Nanobody mutations against a CinA family protein from Ezakiella

Target, the CinA family protein: MDALDLICKEIVDTAIKKELTISTAESFTAGLIASSIARIPGASNVLYGGAVTYMVEAKTMFLGIPRDYINIHGVVSKNVANQMAIQIRKKTVSDFGIGTTGYAGPGEEAGHVFVSIADENKVYNLEMNLSLSRNMVRLTASKAVLKKLLSIIREV

Starting binder, a 117-residue nanobody (VHH): QVQLQESGGGLVQAGGSLRLSCKASGITVSTYDMTWYRQAPGKERELVALITIDGRTITVDSVKGRFTISRDNVQNTVYLEMNNLKPEDTAVYYCNALSDASGRYYWGQGTQVTVSS

A model of the two together, with the target as the first chain:
Amino acid sequence: MDALDLICKEIVDTAIKKELTISTAESFTAGLIASSIARIPGASNVLYGGAVTYMVEAKTMFLGIPRDYINIHGVVSKNVANQMAIQIRKKTVSDFGIGTTGYAGPGEEAGHVFVSIADENKVYNLEMNLSLSRNMVRLTASKAVLKKLLSIIREV
Amino acid sequence: QVQLQESGGGLVQAGGSLRLSCKASGITVSTYDMTWYRQAPGKERELVALITIDGRTITVDSVKGRFTISRDNVQNTVYLEMNNLKPEDTAVYYCNALSDASGRYYWGQGTQVTVSS
């Protein structure tokens, strides 16, 4: 069992025990977080579902984040990642929402990413600058937010 | 103790106006992103208008030109000025505060707006 599967197994087992649900709003990770949780037996009790909001318009249409808000802060920003997490959590009535936005690459901004977790009254954000290939950026960011999620749900 | 108290709701005829207030205690509104949401019966709670920490205002397309969000830092209060009200604006309106620094956020209890045709 690789490290990501181990993290997700601990998340699923803990969330089942504590009766917690998780939702995802993913841009550059494009469903990798939801898919990683879904690999674990029992995930149907934990993963509500999610949205892949890859283009800017999808963030407005699926999540209700105003286009002007995205324009003010930038689509790759702490603010947009936080709203992605907050809005998917609210929309699904889940205990935790995950939001991811960033530049996976190639390009000058490749590896600049934000990942967020929202619960009932707080949003947690991680900003990373990763000198990695496109798919390693997606994977590394997914692991990072899932490790943070595990630490949060253990304290519930 | 943080509290957001909405007021100013009520019953109004279509085409009418209302001004909602969100008075905050325990936080300073100028250091938060302040947002108005609304929730109609059987519908999800949706974002309506937002004022950022630096004072920029945003309204969603469905209410653009009719609703205006503003902030009074002296009274520690956020307003939603609603003009040309329509029956589809009928909802419970909620105030929300999100801290840029800590990520903490708070909800008010809501105020009912009912627009009769």

The site comprised a mostly helical face of the target, from G64 to K91, and a stretch of strand and loop from D119 to V123. The binder's CDR2 lay over target P66, D68, Y69 and I72, while framework residues met target Q87, K90 and K91. CDR3 reached target K78 and I86 and made backbone hydrogen bonds with target N121 and V123.

All structures and outcomes here were predicted by a model, and none was measured. Numbering is sequential along each chain and follows no antibody scheme. Each mutant was made from the incumbent, the best design at that point, and compared with it.

1. Y105→N rendered the binder far less sticky toward the target in the prediction. In CDR3, Y105 had rested against target E120, N121 and K122, hydrogen-bonded to the backbone of D119 and paired its own backbone with that of N121. The mutant could not be placed reliably, perhaps because the small, polar asparagine offered too little nonpolar surface. The starting design remained the incumbent.

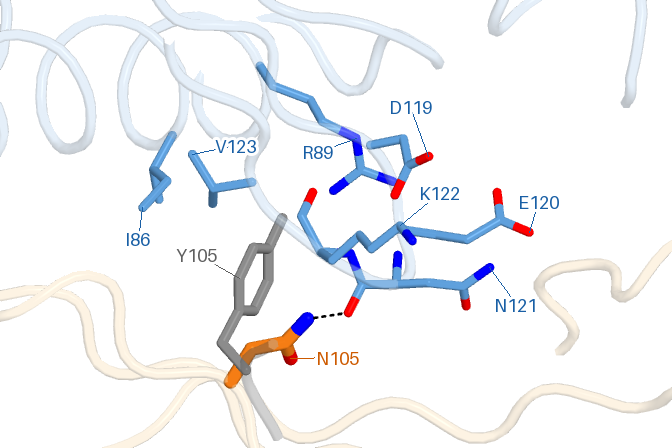
Y105→N beside target D119, E120, N121 and K122, with the old side chain gray, the new one orange and target residues blue. Dashes in these pictures mark polar contacts in a single prediction; the text follows the consensus of the predictions, so the two can differ.

2. Under Y105→Q, predicted affinity went down sharply. Glutamine reaches one methylene farther than asparagine, but the model again found no dependable binding mode. A longer amide apparently could not stand in for the ring against target N121 and K122, and Y105 stayed.

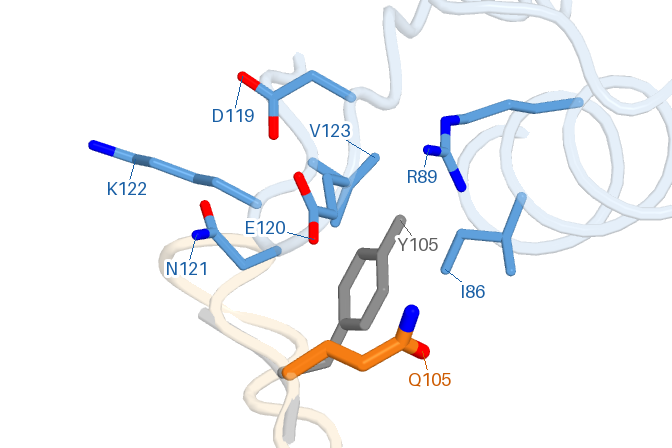
Y105→Q overlaid on the earlier pose, near target E120, N121 and K122.

3. Our model suggested that Y105→G severely hindered recognition of the target. Glycine could in principle still make the backbone bond to target N121, yet the complex became uncertain. That pairing may have needed a side chain to support it, or glycine may have made the loop too flexible. The mutation was dropped.

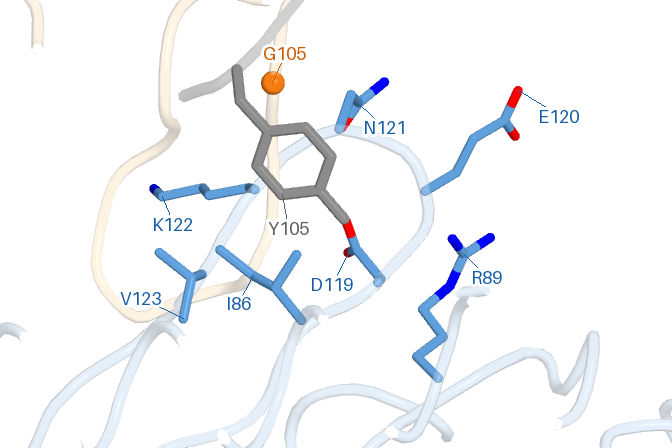
Y105→G on the earlier pose, with target I86 and D119 through V123.

4. The D33→W mutant was predicted to bind far less tightly than the incumbent. D33, in CDR1, had only grazed target Y69 and N79. With tryptophan there was no trustworthy pose to inspect, but the large indole may not have fitted the space beside these residues. D33 was retained.

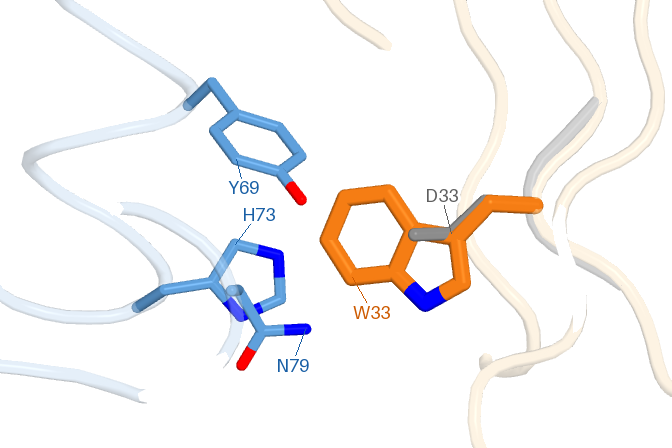
D33→W overlaid on the earlier pose, beside target Y69, H73 and N79.

5. With I58→A engineered in, the binder was modelled as a tighter partner. In CDR2, I58 had lain against target P66, D68, Y69 and I72. Alanine kept all but the I72 contact, and binder D100 gained a hydrogen bond to target N79 elsewhere. Trimming the branched side chain may have let the binder settle more comfortably on the helical face. This mutant became the incumbent.

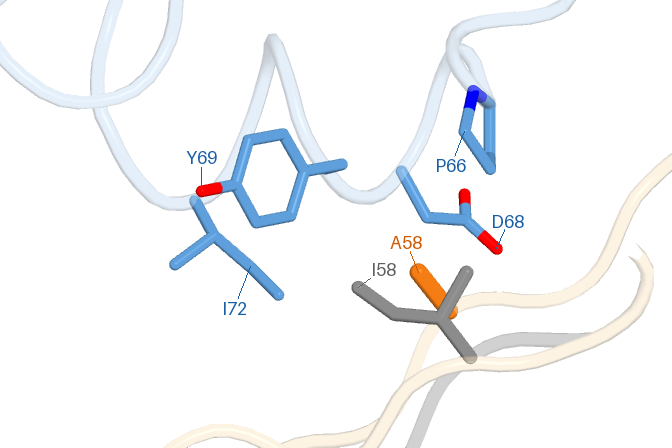
I58→A with target P66, D68, Y69 and I72.

6. G103→I appeared to impair predicted binding greatly. G103, in CDR3, had shared a backbone hydrogen bond with target V123, whereas the mutant had no well-defined placement. Glycine adopts backbone angles that β-branched isoleucine disfavors, and the loop may have relied on them. The incumbent stood.

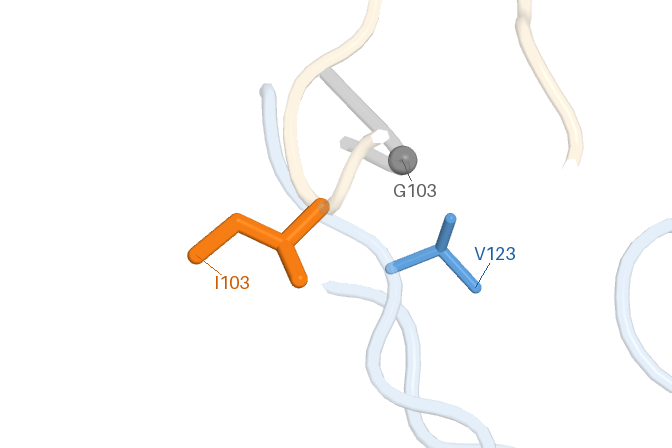
G103→I next to target V123.

7. L98→W left the modelled binder much less sticky toward the target. The CDR3 leucine had made a hydrophobic contact with target I86. Tryptophan is also hydrophobic, but it gave no credible complex, which suggested too little room for its rings. L98 was kept.

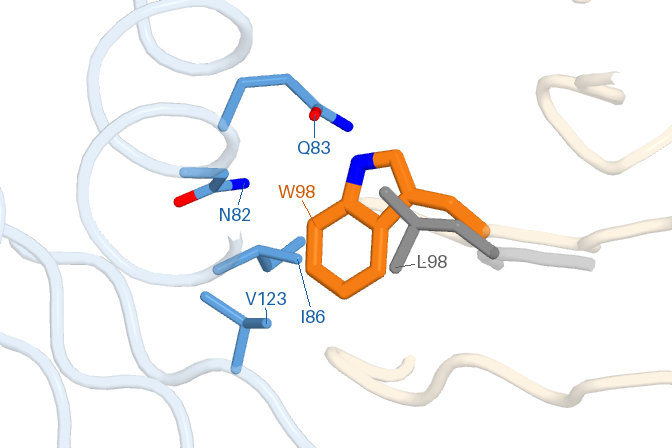
L98→W among target N82, Q83, I86 and V123.

8. Under Y105→R, computed affinity fell steeply. In the incumbent, Y105 now leaned on target I86 as well as its earlier partners. Arginine might have paired with target D119 or E120, but no reliable arrangement emerged. Its charge was plausibly a poor match for nonpolar I86 and positive K122 on the target, and the mutant was set aside.

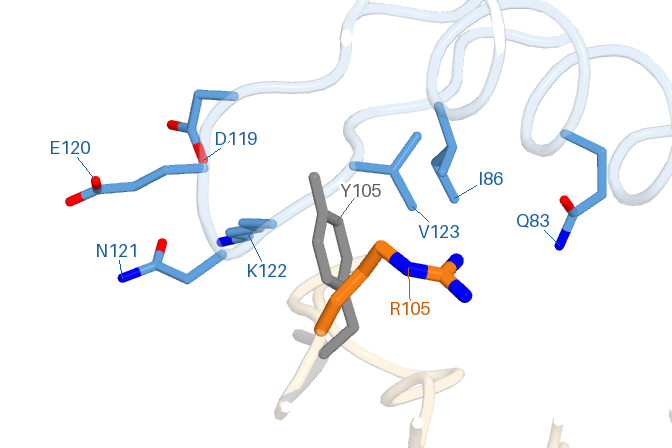
Y105→R on the earlier pose, near target I86, D119, E120 and K122.

9. Our model suggested that Y105→I enhanced recognition of the target. Isoleucine kept the packing against target I86, N121 and K122 and the backbone bond with N121, while giving up the E120 contact and the hydrogen bond to D119. Binder D100 exchanged its hydrogen bond to target N79 for a salt bridge with target K78, and binder R45 lost its backbone hydrogen bond to target K90. Nonpolar packing thus seemed to matter more at position 105 than the tyrosine hydroxyl did. The new incumbent carried I58→A + Y105→I.

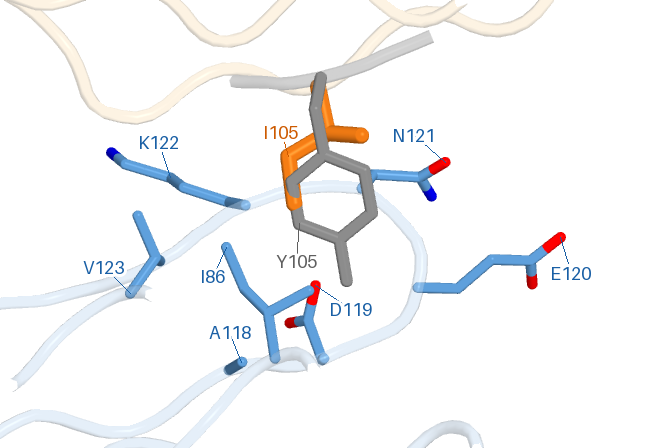
Y105→I with target I86, D119, E120, N121 and K122.

10. The G103→M mutant was expected to bind much more weakly than the incumbent. Where glycine had paired with the backbone of target V123, methionine left the binder's position unresolved. Methionine is unbranched, so branching alone could not explain the results here, and there may have been no allowance for a sizeable side chain. G103 stayed.

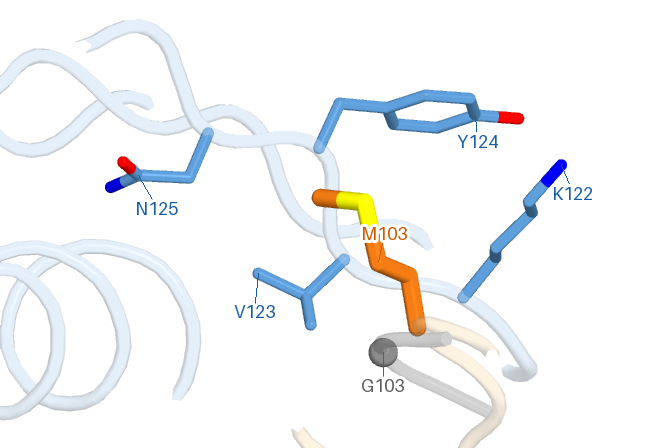
G103→M alongside target K122, V123, Y124 and N125.

11. With L98→I built in, the binder was predicted to be a looser partner. In this incumbent L98 only brushed target Q83, I86 and V123, and isoleucine did the same, so local contacts did not explain the result. Farther away, binder L50 gained contact with target P66, but binder D33 lost a hydrogen bond it had by then formed to target Y69, and binder T52 came off target I72. The binder may have shifted as a whole. Leucine was retained.

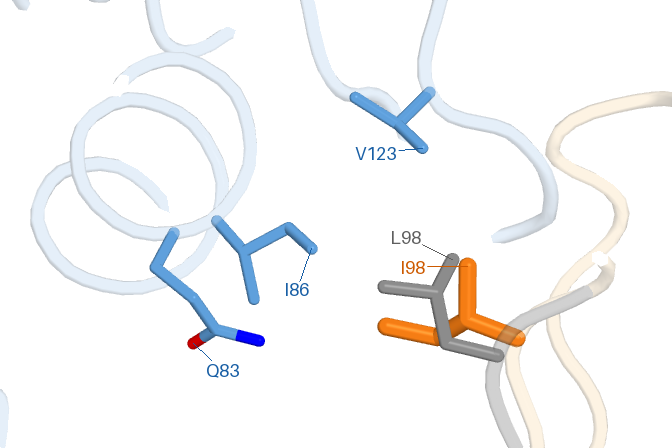
L98→I near target Q83, I86 and V123.

12. R56→Y appeared to damage modelled binding badly. R56, in CDR2, had lain against target I72, and the mutant could not be docked with confidence. A rigid ring may have been unable to follow the surface as the flexible arginine did, or the lost charge may have mattered near target D68. The incumbent was unchanged.

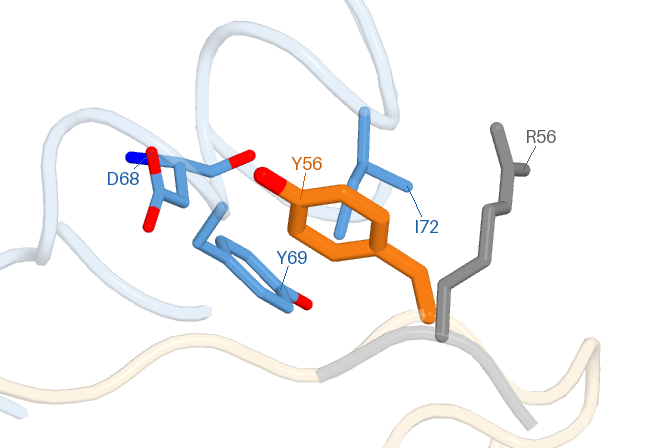
R56→Y overlaid on the earlier pose, with target D68, Y69 and I72.

13. I105→H made the binder far less sticky in the calculation. Isoleucine had packed against target I86, N121 and K122, while histidine yielded no convincing pose. A ring alone was evidently insufficient, probably because imidazole offers less nonpolar surface than tyrosine or isoleucine. I105 stayed.

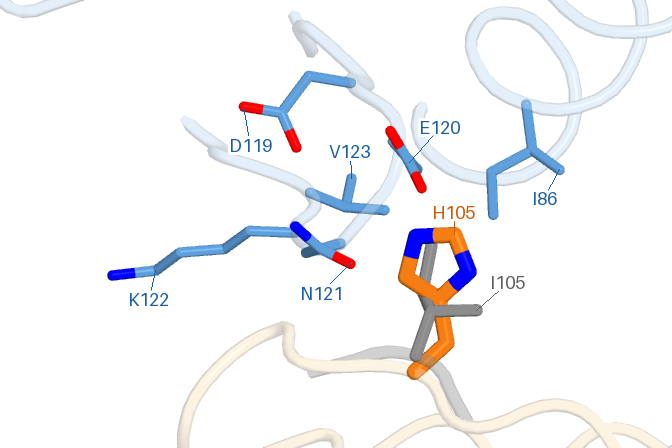
I105→H beside target I86, N121 and K122.

14. Under D100→Y, predicted affinity dropped a long way. D100, in CDR3, had held target K78 through a backbone hydrogen bond and a salt bridge. Tyrosine made neither and merely skimmed target K78 and N79, and a new contact between binder I105 and target V123 did not compensate. The bulky ring probably dislodged this part of the loop, and D100 was kept.

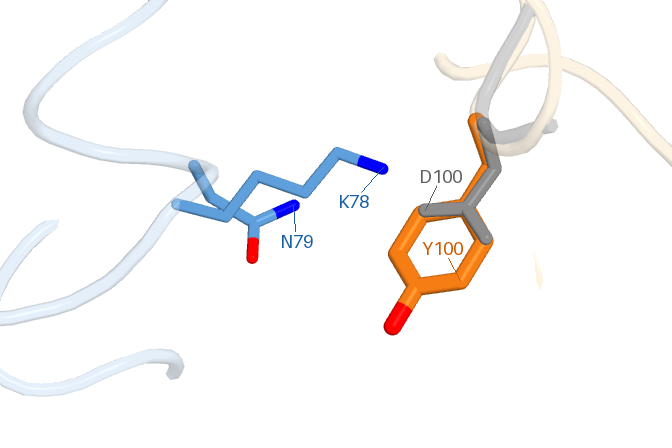
D100→Y with target K78 and N79.

15. Our model suggested that I105→S strongly hindered recognition. Serine is short and polar, with little to replace isoleucine's packing against target I86, N121 and K122, and the binding mode became uncertain. This agreed with a need for nonpolar bulk at the position. The incumbent held.

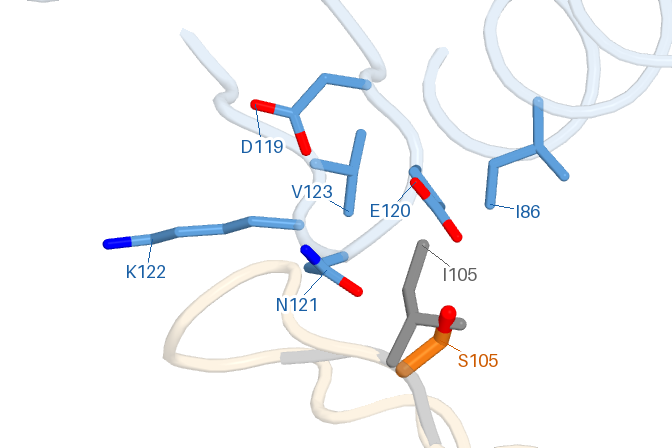
I105→S on the earlier pose, near target I86, N121 and K122.

16. The L50→S mutant was computed to bind far less tightly than the incumbent. Serine still touched target Y69, as the CDR2 leucine had, but binder D33, T52 and A58 lost their links to target Y69, I72 and P66, respectively. Binder R56 gained a hydrogen bond to the backbone of target I72, and binder I105 reached target V123, without offsetting the loss. Leucine's hydrophobic cover of the ring may have kept the surrounding patch aligned. L50 was retained.

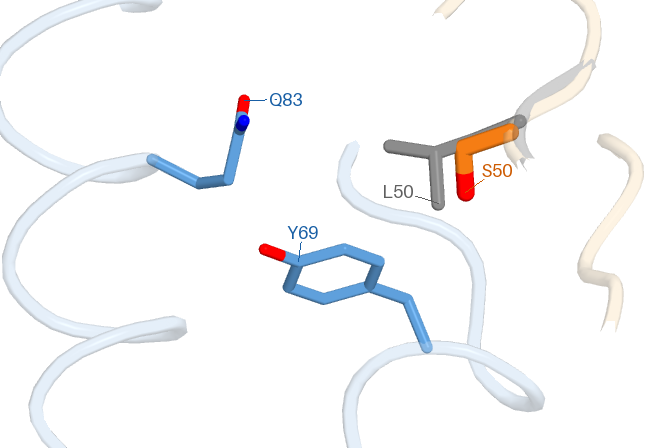
L50→S beside target Y69 and Q83.

17. With R104→Y introduced, the binder was predicted to be about as tight a partner as before. R104, in CDR3, had scarcely met target N121 and K122. Tyrosine settled against K122, while binder D100 lost its salt bridge with target K78. The two changes either cancelled or mattered little, and the incumbent kept R104.

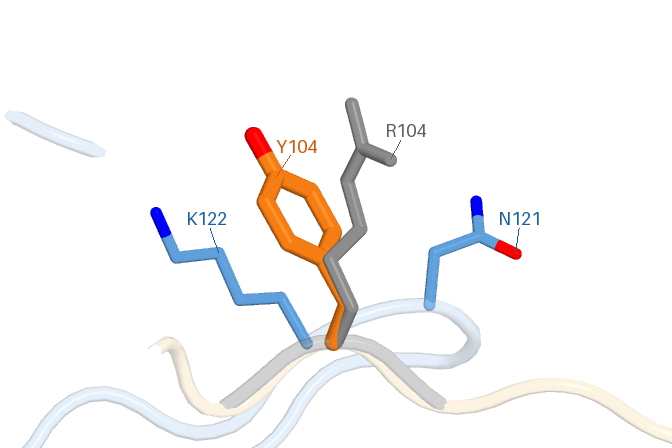
R104→Y with target N121 and K122.

18. D33→E appeared to improve predicted binding. Aspartate had hydrogen-bonded to target Y69. Glutamate kept that bond, packed against Y69 as well and added a hydrogen bond to target Q83. The extra methylene seemed to give the same carboxylate enough reach to bridge the two residues. This mutant became the incumbent.

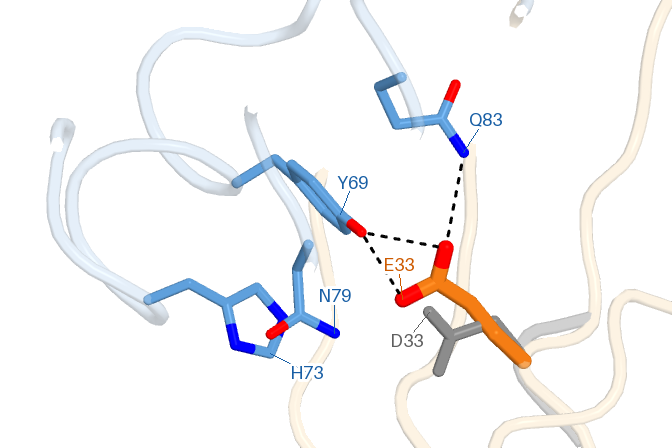
D33→E among target Y69, H73, N79 and Q83.

The best design overall carried D33→E + I58→A + Y105→I. Its interface was modelled with confidence, and it was predicted to bind far better than the starting nanobody.

Final sequence: QVQLQESGGGLVQAGGSLRLSCKASGITVSTYEMTWYRQAPGKERELVALITIDGRTATVDSVKGRFTISRDNVQNTVYLEMNNLKPEDTAVYYCNALSDASGRIYWGQGTQVTVSS

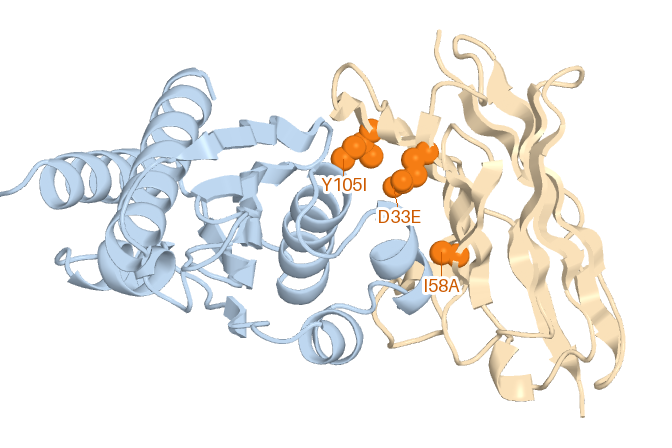
The whole final complex, with the target pale blue, the binder pale orange and the side chains that differ from the start as orange spheres.

Around target Y69, the predictions favored side chains of closely matched size. These were glutamate at binder position 33 to reach target Y69 and Q83, leucine at 50 to cover the ring, and a small alanine at 58 against target P66, D68 and Y69. Binder T52 and R56 rested on target I72.

Along target N121 to V123, they favored backbone pairing through glycine at binder position 103 and a largely nonpolar residue at 105, where isoleucine did better than tyrosine. Leucine was preferred at 98 and aspartate at 100. The final design kept the backbone hydrogen bond from binder D100 to target K78 without the salt bridge, so that charge pair seemed dispensable. Position 104 accepted either arginine or tyrosine.

The remaining contacts came from framework residues that were never varied. Binder Y37 hydrogen-bonded to target Q87 and, with binder W107, packed against target K90. Binder L47 met target P66, and binder E44 and K64 formed salt bridges with target K91 and D68, respectively. Binder R45 lay near the like charge of target K90, a possible liability that went untested.

The predictions argued against small, strongly polar or charged residues at binder position 105, sizeable side chains at 103, serine at 50, isoleucine at 98, and large aromatics at 33, 56, 98 or 100.